User: Which surface of the Inhibitor I9 domain-containing protein from Rhizoctonia solani does this antibody Fv cover?

Target: MSESSTVPILRSPENTIPNQYLVMLKDHGDLASHLAWLQQRDSTLDGEPPKCKVIHQFEQVYKGYAAVLTKPVLEDLTKRDDVESIAEDSRPSW

Starting Fv: VH: EVQLVESGGGLVQPGGSLRLSCAASGFDIRFKEMSWVRQAPGKGLEWVASILPAAGQIDYADSVKGRFTISADTSKNTAYLQMNSLRAEDTAVYYCARLHIFDRGFELWGQGTLVTVSS VL: DIQMTQSPSSLSASVGDRVTITCRASQDVSNYLAWYQQKPGKAPKLLIYSIDTLDSGVPSRFSGSGSGTDFTLTISSLQPEDFATYYCQQGLSSPITFGQGTKVEIK

Modelled complex:
């Protein structure tokens, strides 16, 4: 049975960074193509200028990025085939 | 309280084995890159191995490949370092540390556990 | 492998002095450069990541600068509690590597 599934957004009990998420891609994912989609998807929402902001991206050890994401874009990310995981970005809380 | 606590160090003969544990609290190790960094007495820091459990990503320093195995049990929120075929040059304090995925700095360290490999 | 070379290996300075430690990478490490403080018998403590960003709770007398292959840790006014060994570290590529350390002694 094929089921529609979403990648859960993992919450952090630490010092979360507001509206900032870590997005990890699967091995078969292409970071450049994914980020192009992100930019295009954001620009078509409500006809307004893009509001998402990629803060950091990496591809050396594994593929992913940290970004400020709007709720509609975040929801779409949970449905993408090339997304392995999504988590709240955070630093240790003392 | 966010912390890492290592255990399992001790005295072992060359060729022996030892398993280190790193118990994490205050966060879920699944989305954190957990690492082992060692320091020989009076020497500097040497990265040993890393694991990112959510991605299934594992990496080792060349000096330990084939002898050491890093693993994680996310149900116990614990990372492990299985050390086999131990050598005198493996003598060190072994730190568990959490590496921030994007900036690649070691943001959280345990207290360390001493491993001594001696006849 | 990216080698990290620190200079000097050790130094002595007085309280209030400006202290500068340099770190040179064998190749460009982008912004994946961090600094650590380690006191005897203790684990290292992150001071600075991404070249110049202070970790939470780190005093503002610490600063980082540099780019590419050449990086500097500066303590603007040395305090007695700054006696320690300092390490730089690159995180761009595996293996993650550290400088050999710089021991700072207070006169």
């Amino acid at each position: 049975m094929s089921e529609s599934s979403t990648v859960p957004i993992l919450r952090s009990p630490e010092n979360t960074i507001p509206n900032q998420y870590l997005v990890m891609l699967k091995d078969h994912g292409d970071l450049a193509s994914h980020l192009a989609w992100l930019q295009q998807r954001d620009s078509t929402l409500d006809g307004e200028p893009p509001k998402c902001k990629v803060i950091h991206q990496f591809e050396q050890v594994y593929k992913g990025y940290a970004a400020v994401l709007t709720k509609p874009v975040l929801e779409d990310l949970t449905k993408r085939d090339d997304v392995e995981s999504i988590a709240e970005d955070s630093r240790p809380s003392w | 309280e966010v912390q890492l606590v290592e255990s399992g160090g001790g005295l072992v003969q060359p060729g022996g084995s030892l398993r280190l544990s790193c118990a994490a609290s205050g966060f879920d190790i699944r989305f954190k890159e957990m690492s082992w960094v060692r320091q020989a007495p009076g020497k500097g820091l040497e990265w040993v191995a890393s694991i990112l459990p959510a991605a299934g990503q594992i990496d080792y320093a060349d000096s330990v490949k084939g002898r050491f195995t890093i693993s994680a049990d996310t149900s116990k929120n614990t990372a492990y370092l299985q050390m086999n075929s131990l050598r005198a040059e493996d003598t060190a304090v072994y730190y568990c540390a959490r590496l921030h995925i994007f900036d690649r700095g070691f943001e959280l360290w345990g207290q360390g556990t001493l491993v001594t490999v001696s006849s | 492998d990216i080698q990290m070379t620190q200079s000097p290996s050790s130094l002595s300075a007085s309280v209030g002095d400006r202290v500068t430690i340099t770190c040179r990478a064998s190749q460009d490490v982008s912004n994946y450069l961090a600094w650590y403080q380690q006191k005897p018998g203790k684990a290292p403590k992150l001071l600075i990541y991404s070249i110049d960003t202070l970790d939470s709770g780190v005093p503002s007398r610490f600063s980082g600068s540099g780019s590419g292959t050449d990086f500097t840790l500066t303590i603007s006014s040395l305090q007695p509690e700054d006696f320690a060994t300092y390490y730089c570290q690159q995180g761009l590529s595996s293996p993650i590597t550290f400088g050999q350390g710089t021991k700072v002694e207070i006169k």

Expert: It covers a largely hydrophobic strand face, including target Leu22, Phe58 and Ala66, and loops carrying the charged Glu14, Asp89 and Arg91. Numbering runs sequentially along each chain. All structures and outcomes here are computed, not measured. Each design mutates the template, meaning the best design so far.

User: Would heavy-chain Phe27 to Leu and His100 to Thr, with light-chain Tyr49 to Asp, bind better or worse than the template?

Expert: Worse, by prediction. In the template, these residues respectively touch target Glu14, hydrogen-bond to target Asp89 and lie against target Arg91. The variant cannot be placed reliably, so its contacts are unknown.

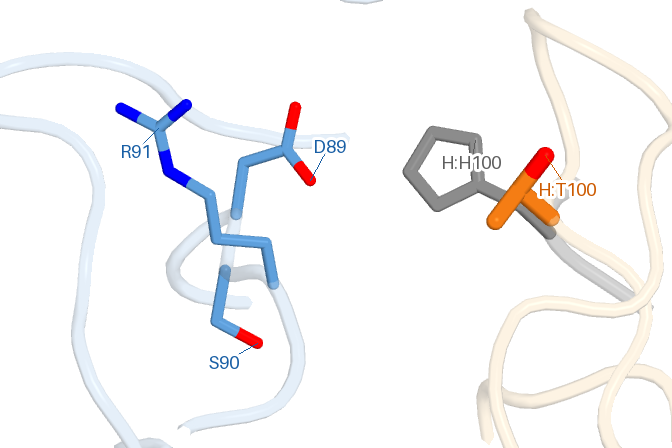
Heavy-chain His100 to Thr near target Asp89 and Arg91, with the old side chain gray, the new orange and target residues blue. Throughout, dashed lines are the polar contacts of just the one model drawn; some don't hold up in repeat predictions, and the text doesn't count them.

User: Is binding preserved, improved or reduced following heavy-chain Phe102 to Trp, Arg104 to Leu and Glu107 to Val?

Expert: Predicted binding is reduced. Heavy-chain Phe102 rests on target Leu22, Phe58 and Ala66, where Trp may be too bulky, though the uncertain pose and accompanying mutations leave that open.

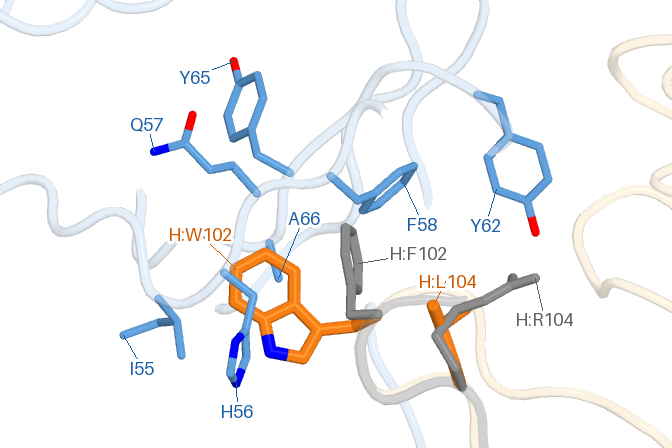
Heavy-chain Phe102 to Trp and Arg104 to Leu, overlaid near target Phe58, Tyr62 and Ala66.

User: Do heavy-chain Arg30 to Tyr and Glu33 to Ala, with light-chain Asp55 to Glu, push affinity up or down?

Expert: Down, as modelled. Of these, only Glu33 has a steady contact, hydrogen-bonding to target Tyr62. An Ala side chain cannot do that, which may contribute.

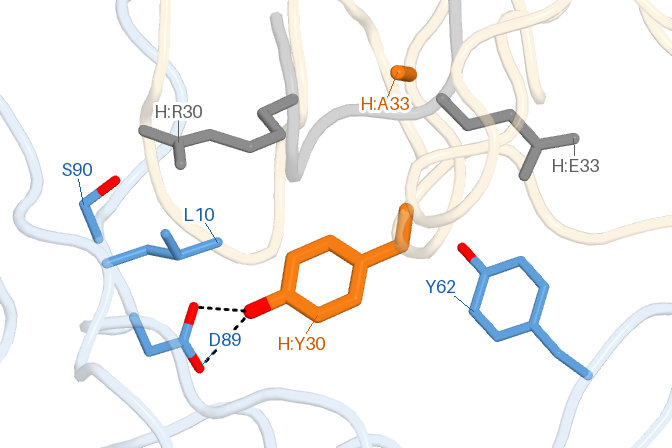
Heavy-chain Glu33 to Ala and Arg30 to Tyr, with target Leu10 and Tyr62.

User: Would heavy-chain Phe27 to Lys and Arg98 to His bind better or worse?

Expert: Worse, the prediction says. Both original residues meet target Glu14, Arg98 through a salt bridge. The shorter, mostly neutral His probably cannot replace that pairing.

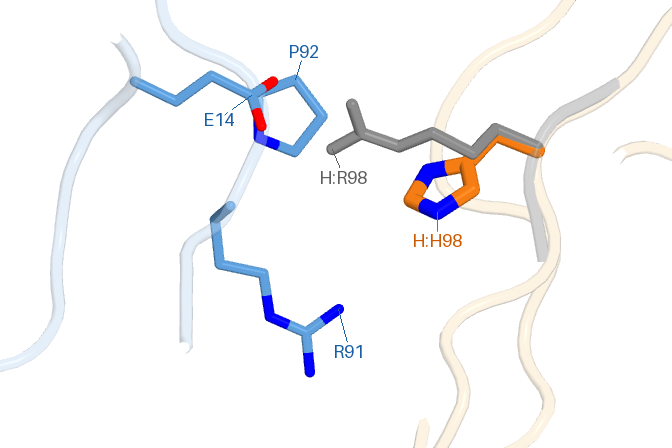
Heavy-chain Arg98 to His, overlaid near target Glu14 and Pro92.

User: How does binding fare after heavy-chain Gly26 to Gln and Glu107 to Arg?

Expert: It is predicted to weaken. Heavy-chain Glu107 pairs with target Arg91, which another Arg could repel. Heavy-chain Gly26 grazes target Pro13 and Glu14, perhaps leaving little room for a side chain.

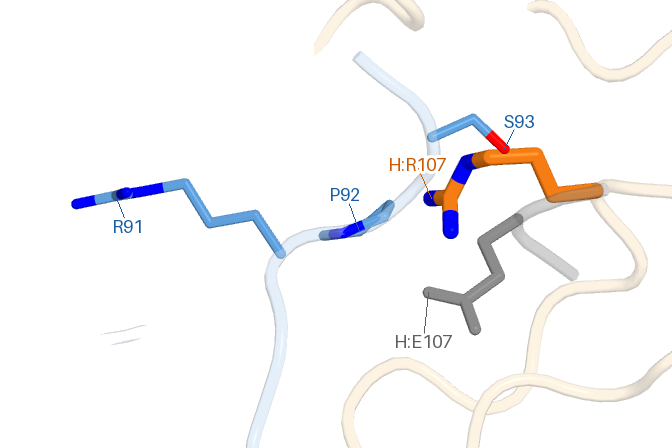
Heavy-chain Glu107 to Arg near target Arg91 and Pro92.

User: Which way do heavy-chain Gly26 to Leu and Glu107 to Val move affinity?

Expert: Down, computationally. Val gives up the salt bridge to target Arg91, while Leu may crowd or strain the glycine's loop. Without a dependable pose, the cause is unresolved.

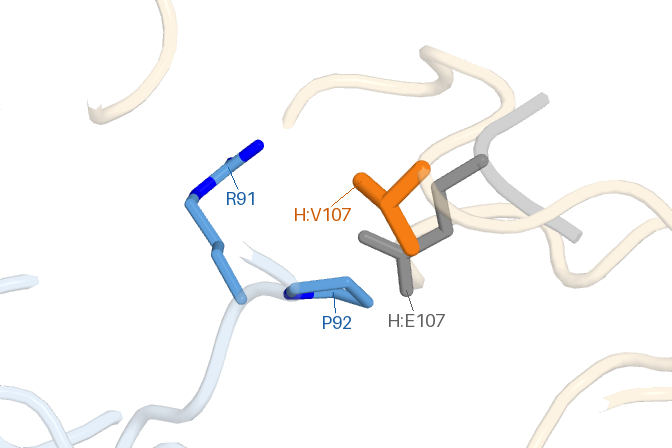
Heavy-chain Glu107 to Val near target Arg91 and Pro92.

User: Are heavy-chain Phe31 to Leu and Leu108 to Asn, with light-chain Tyr49 to Arg, better or worse for binding?

Expert: Worse, as computed. The mutations respectively remove a ring from target Leu10 and Ala87, make a contact with target Trp94 polar, and bring positive charge toward target Arg91. Any could hurt.

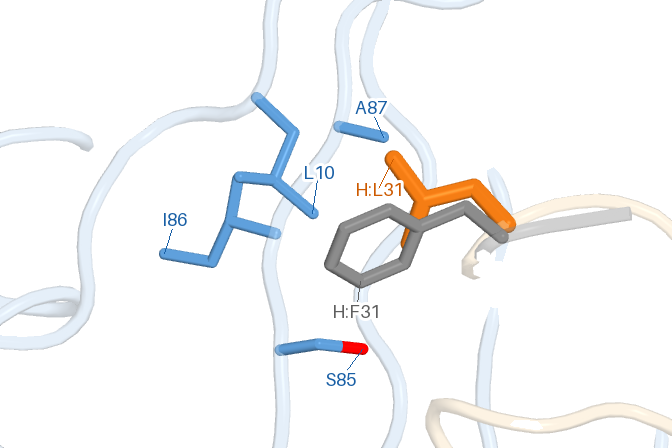
Heavy-chain Phe31 to Leu near target Leu10 and Ala87.

User: What happens to binding with heavy-chain Phe31 to Val and Gln57 to Lys, plus light-chain Leu92 to Ser?

Expert: A reduction is predicted. Val may be too short to reach target Leu10 and Ala87. Also at risk are heavy-chain Gln57's hydrogen bond to the target Val61 backbone and light-chain Leu92's contact with target Gln60.

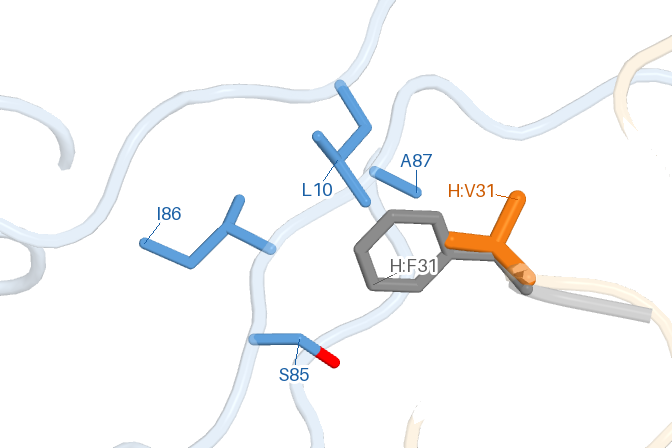
Heavy-chain Phe31 to Val near target Leu10 and Ala87.

User: Does affinity go up or down with heavy-chain Asp28 to Glu and Arg30 to Leu, plus light-chain Leu92 to Lys?

Expert: Up, by prediction, and this becomes the template. None of the new residues touches the target steadily, and the light-chain contact with target Gln60 disappears, so their contacts do not explain the gain.

The pose shifts, however. Heavy-chain Phe31, Ala55 and Ile101 gain contacts with target Leu22, Phe58 and His56 respectively, while heavy-chain Leu52 and Gln57 leave target Tyr62. The Fv may sit better on the strands.

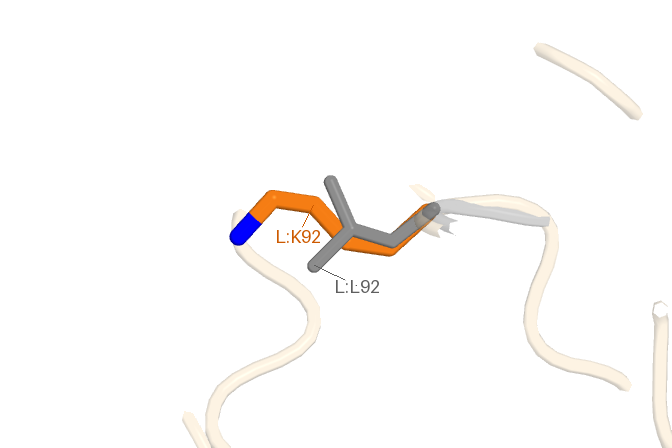
Light-chain Leu92 to Lys, overlaid, with no target residue close enough to draw.

User: Would heavy-chain Ile58 to Tyr, Phe102 to Tyr and Leu108 to Ala bind better or worse than this template?

Expert: Far worse, as modelled. Heavy-chain Phe102 now nestles among target Gln20, Ile55, Ala66, Ala67 and Asp89, while the other two only brush the target. The variant's placement is unclear, so the ring change cannot be singled out.

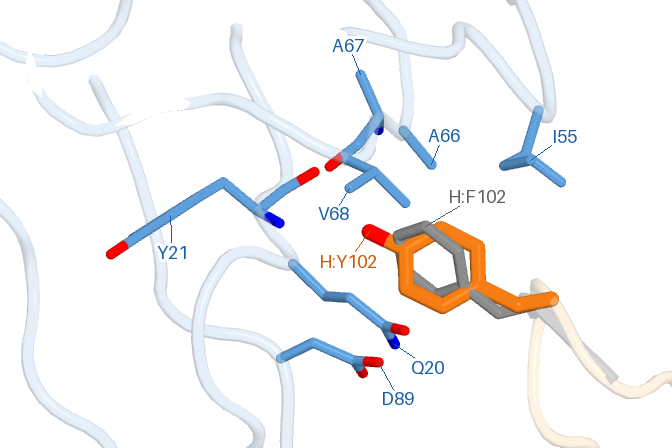
Heavy-chain Phe102 to Tyr, overlaid near target Gln20, Ile55 and Ala66.

User: Is binding preserved, improved or reduced by heavy-chain Leu52 to Phe, Gly56 to Lys and Phe102 to Tyr?

Expert: Predicted binding is roughly preserved, and the template stays. In a shifted pose, heavy-chain Tyr102 hydrogen-bonds to target Asp89, the new Lys pairs with target Glu84, and heavy-chain position 52 trades target Phe58 for Met24 and Tyr62. Heavy-chain Lys32 loses its hydrogen bonding to target Ser90, so gains and losses may cancel.

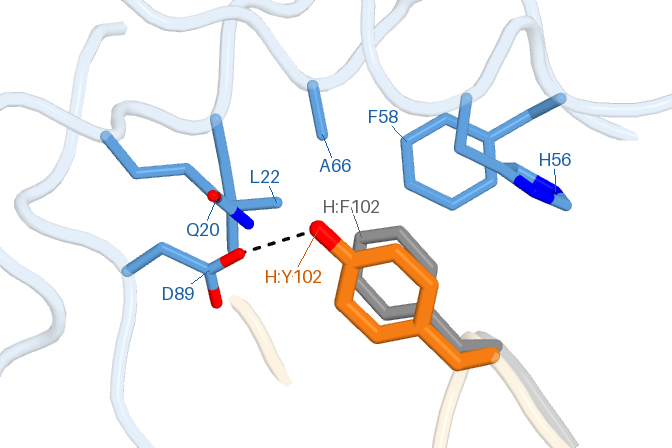
Heavy-chain Phe102 to Tyr, overlaid near target Leu22, Phe58 and Asp89.

User: Do heavy-chain Gly26 to Phe, Arg98 to Lys and Asp103 to Leu raise or lower affinity?

Expert: They lower predicted affinity sharply. Leu cannot keep heavy-chain Asp103's salt bridge to target Arg91. Lys retains the positive charge but may lack Arg's reach toward target Glu14.

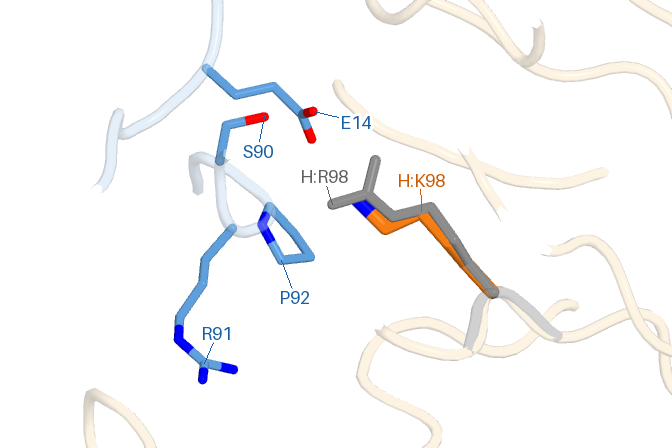
Heavy-chain Arg98 to Lys, overlaid near target Glu14 and Pro92.

User: Would heavy-chain Arg98 to Lys and His100 to Glu, with light-chain Tyr49 to Trp, bind better or worse?

Expert: Far worse, by computation. Heavy-chain His100 hydrogen-bonds to target Asp89, which Glu would probably repel. Trp also lacks the hydroxyl of light-chain Tyr49, a hydrogen-bond partner of target Arg91 in this template.

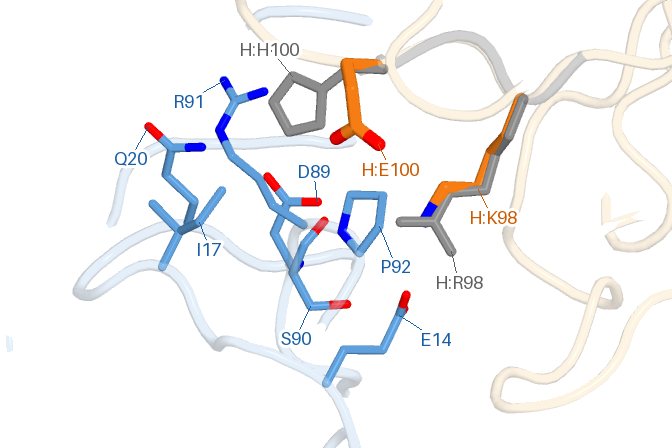
Heavy-chain His100 to Glu and Arg98 to Lys, overlaid near target Glu14, Asp89 and Arg91.

User: How does binding respond to heavy-chain Phe102 to Ile and light-chain Tyr49 to Asp?

Expert: It is expected to drop greatly. Flat rings disappear from beside target Ala66 and Arg91. No trustworthy pose emerges, but branched Ile and short Asp plausibly cover those surfaces poorly.

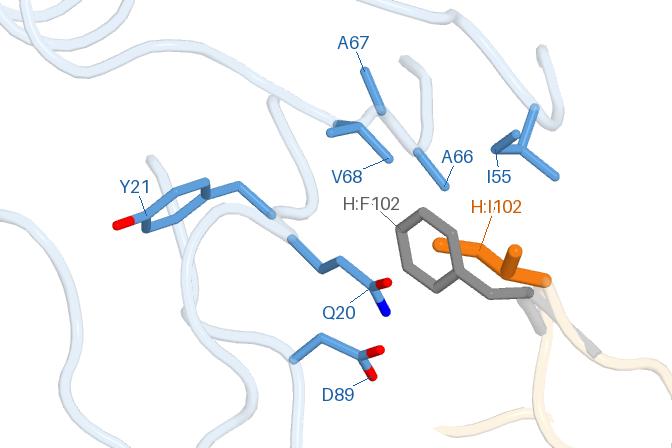
Heavy-chain Phe102 to Ile, overlaid near target Ile55, Ala66 and Asp89.

User: Do heavy-chain Ala54 to Gly and Phe102 to Trp push affinity up or down?

Expert: Far down, in the prediction. Gly removes a methyl group that touches target Met24 and may loosen its loop, while Trp may overfill the site beside target Ile55 and Ala66.

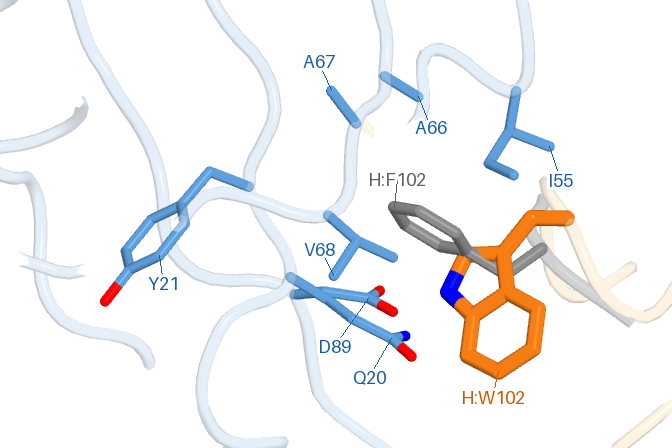
Heavy-chain Phe102 to Trp, overlaid near target Gln20, Ile55 and Ala66.

User: Would heavy-chain Phe31 to Tyr and Glu107 to Ile bind better or worse?

Expert: Far better, by prediction, and both enter the template. Tyr keeps the ring against target Leu10, Leu22 and Ala87, loses target Met24, and adds a hydrogen bond to target Ser85. Ile exchanges the salt bridge with target Arg91 for packing against it, still touching target Pro92.

That salt bridge therefore seems dispensable, although Val at this position accompanies losses in the starting template, alongside different mutations. Elsewhere, heavy-chain Val2, Leu52 and Ala55 gain target Trp94, Leu22 and Met24 respectively, while heavy-chain His100 leaves target Arg91. Neither mutation can be credited alone.

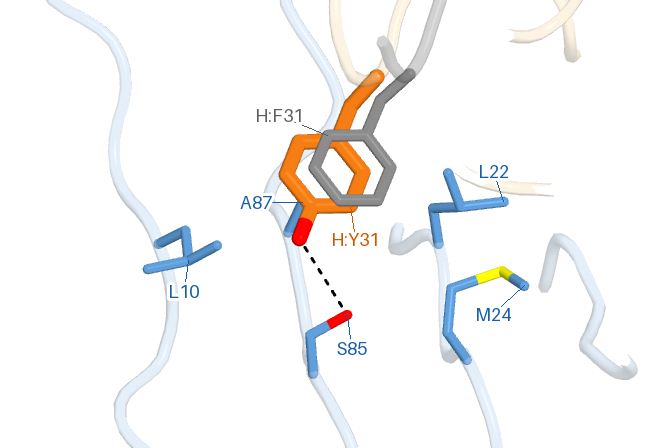
Heavy-chain Phe31 to Tyr near target Leu10, Leu22, Ser85 and Ala87.

User: Is binding preserved, improved or reduced following heavy-chain Gly56 to His, Gln57 to Leu and Phe102 to Met?

Expert: Greatly reduced, as modelled. Flexible Met may fill the site at target Ala66 less well than a ring, and the other mutations could disturb the loop lying on target Phe58 and Gln60. The new contacts cannot be assigned.

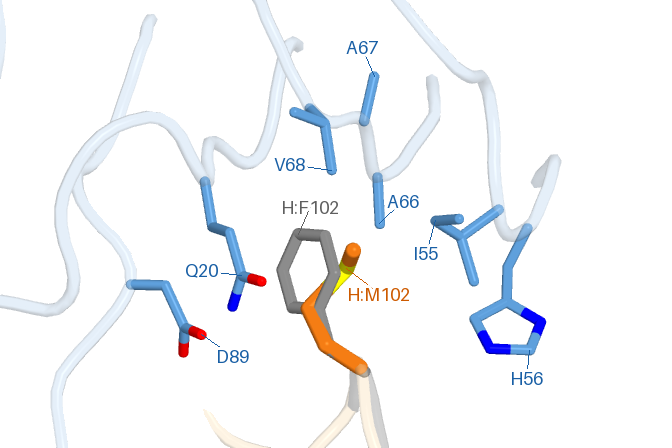
Heavy-chain Phe102 to Met, overlaid near target Ile55, Ala66 and Asp89.

User: Which design is best overall?

Expert: The one combining heavy-chain Asp28 to Glu, Arg30 to Leu, Phe31 to Tyr and Glu107 to Ile with light-chain Leu92 to Lys. Its interface is confidently modelled, and its predicted binding is far better than the start's.

Sequence: VH: EVQLVESGGGLVQPGGSLRLSCAASGFEILYKEMSWVRQAPGKGLEWVASILPAAGQIDYADSVKGRFTISADTSKNTAYLQMNSLRAEDTAVYYCARLHIFDRGFILWGQGTLVTVSS VL: DIQMTQSPSSLSASVGDRVTITCRASQDVSNYLAWYQQKPGKAPKLLIYSIDTLDSGVPSRFSGSGSGTDFTLTISSLQPEDFATYYCQQGKSSPITFGQGTKVEIK

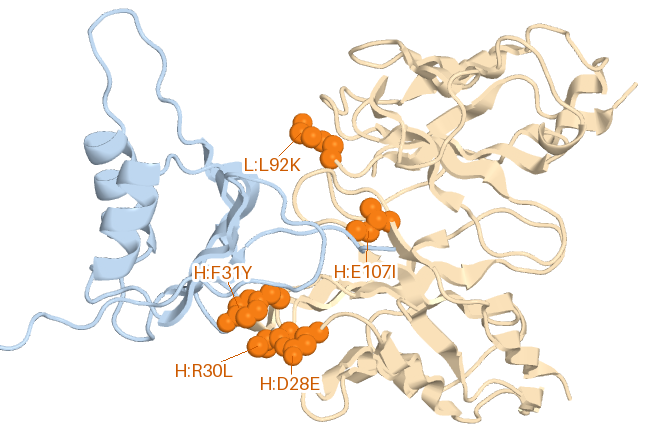
The whole complex, with the target pale blue, the binder pale orange and side chains differing from the start as orange spheres.

User: What does this target want from a binder?

Expert: The predictions favor aromatic rings on the strand face: heavy-chain Tyr31, reaching target Ser85, and heavy-chain Phe102, where Tyr is tolerated in one combination. Heavy-chain Leu52 and Ala55 add nonpolar cover over target Phe58.

At the target's loops, they favor positive heavy-chain Lys32 and Arg98 against target Glu14, and hydrogen-bonding heavy-chain His100 at target Asp89. Target Arg91 suits a mixture of acids, heavy-chain Asp103 and light-chain Asp55, and packing partners, heavy-chain Ile107 and light-chain Tyr49.

They disfavor designs that remove either heavy-chain ring, put Trp at heavy-chain position 102, or replace heavy-chain Gly26, Arg98, His100 or light-chain Tyr49. Because every design changes several residues together, these preferences remain inferences.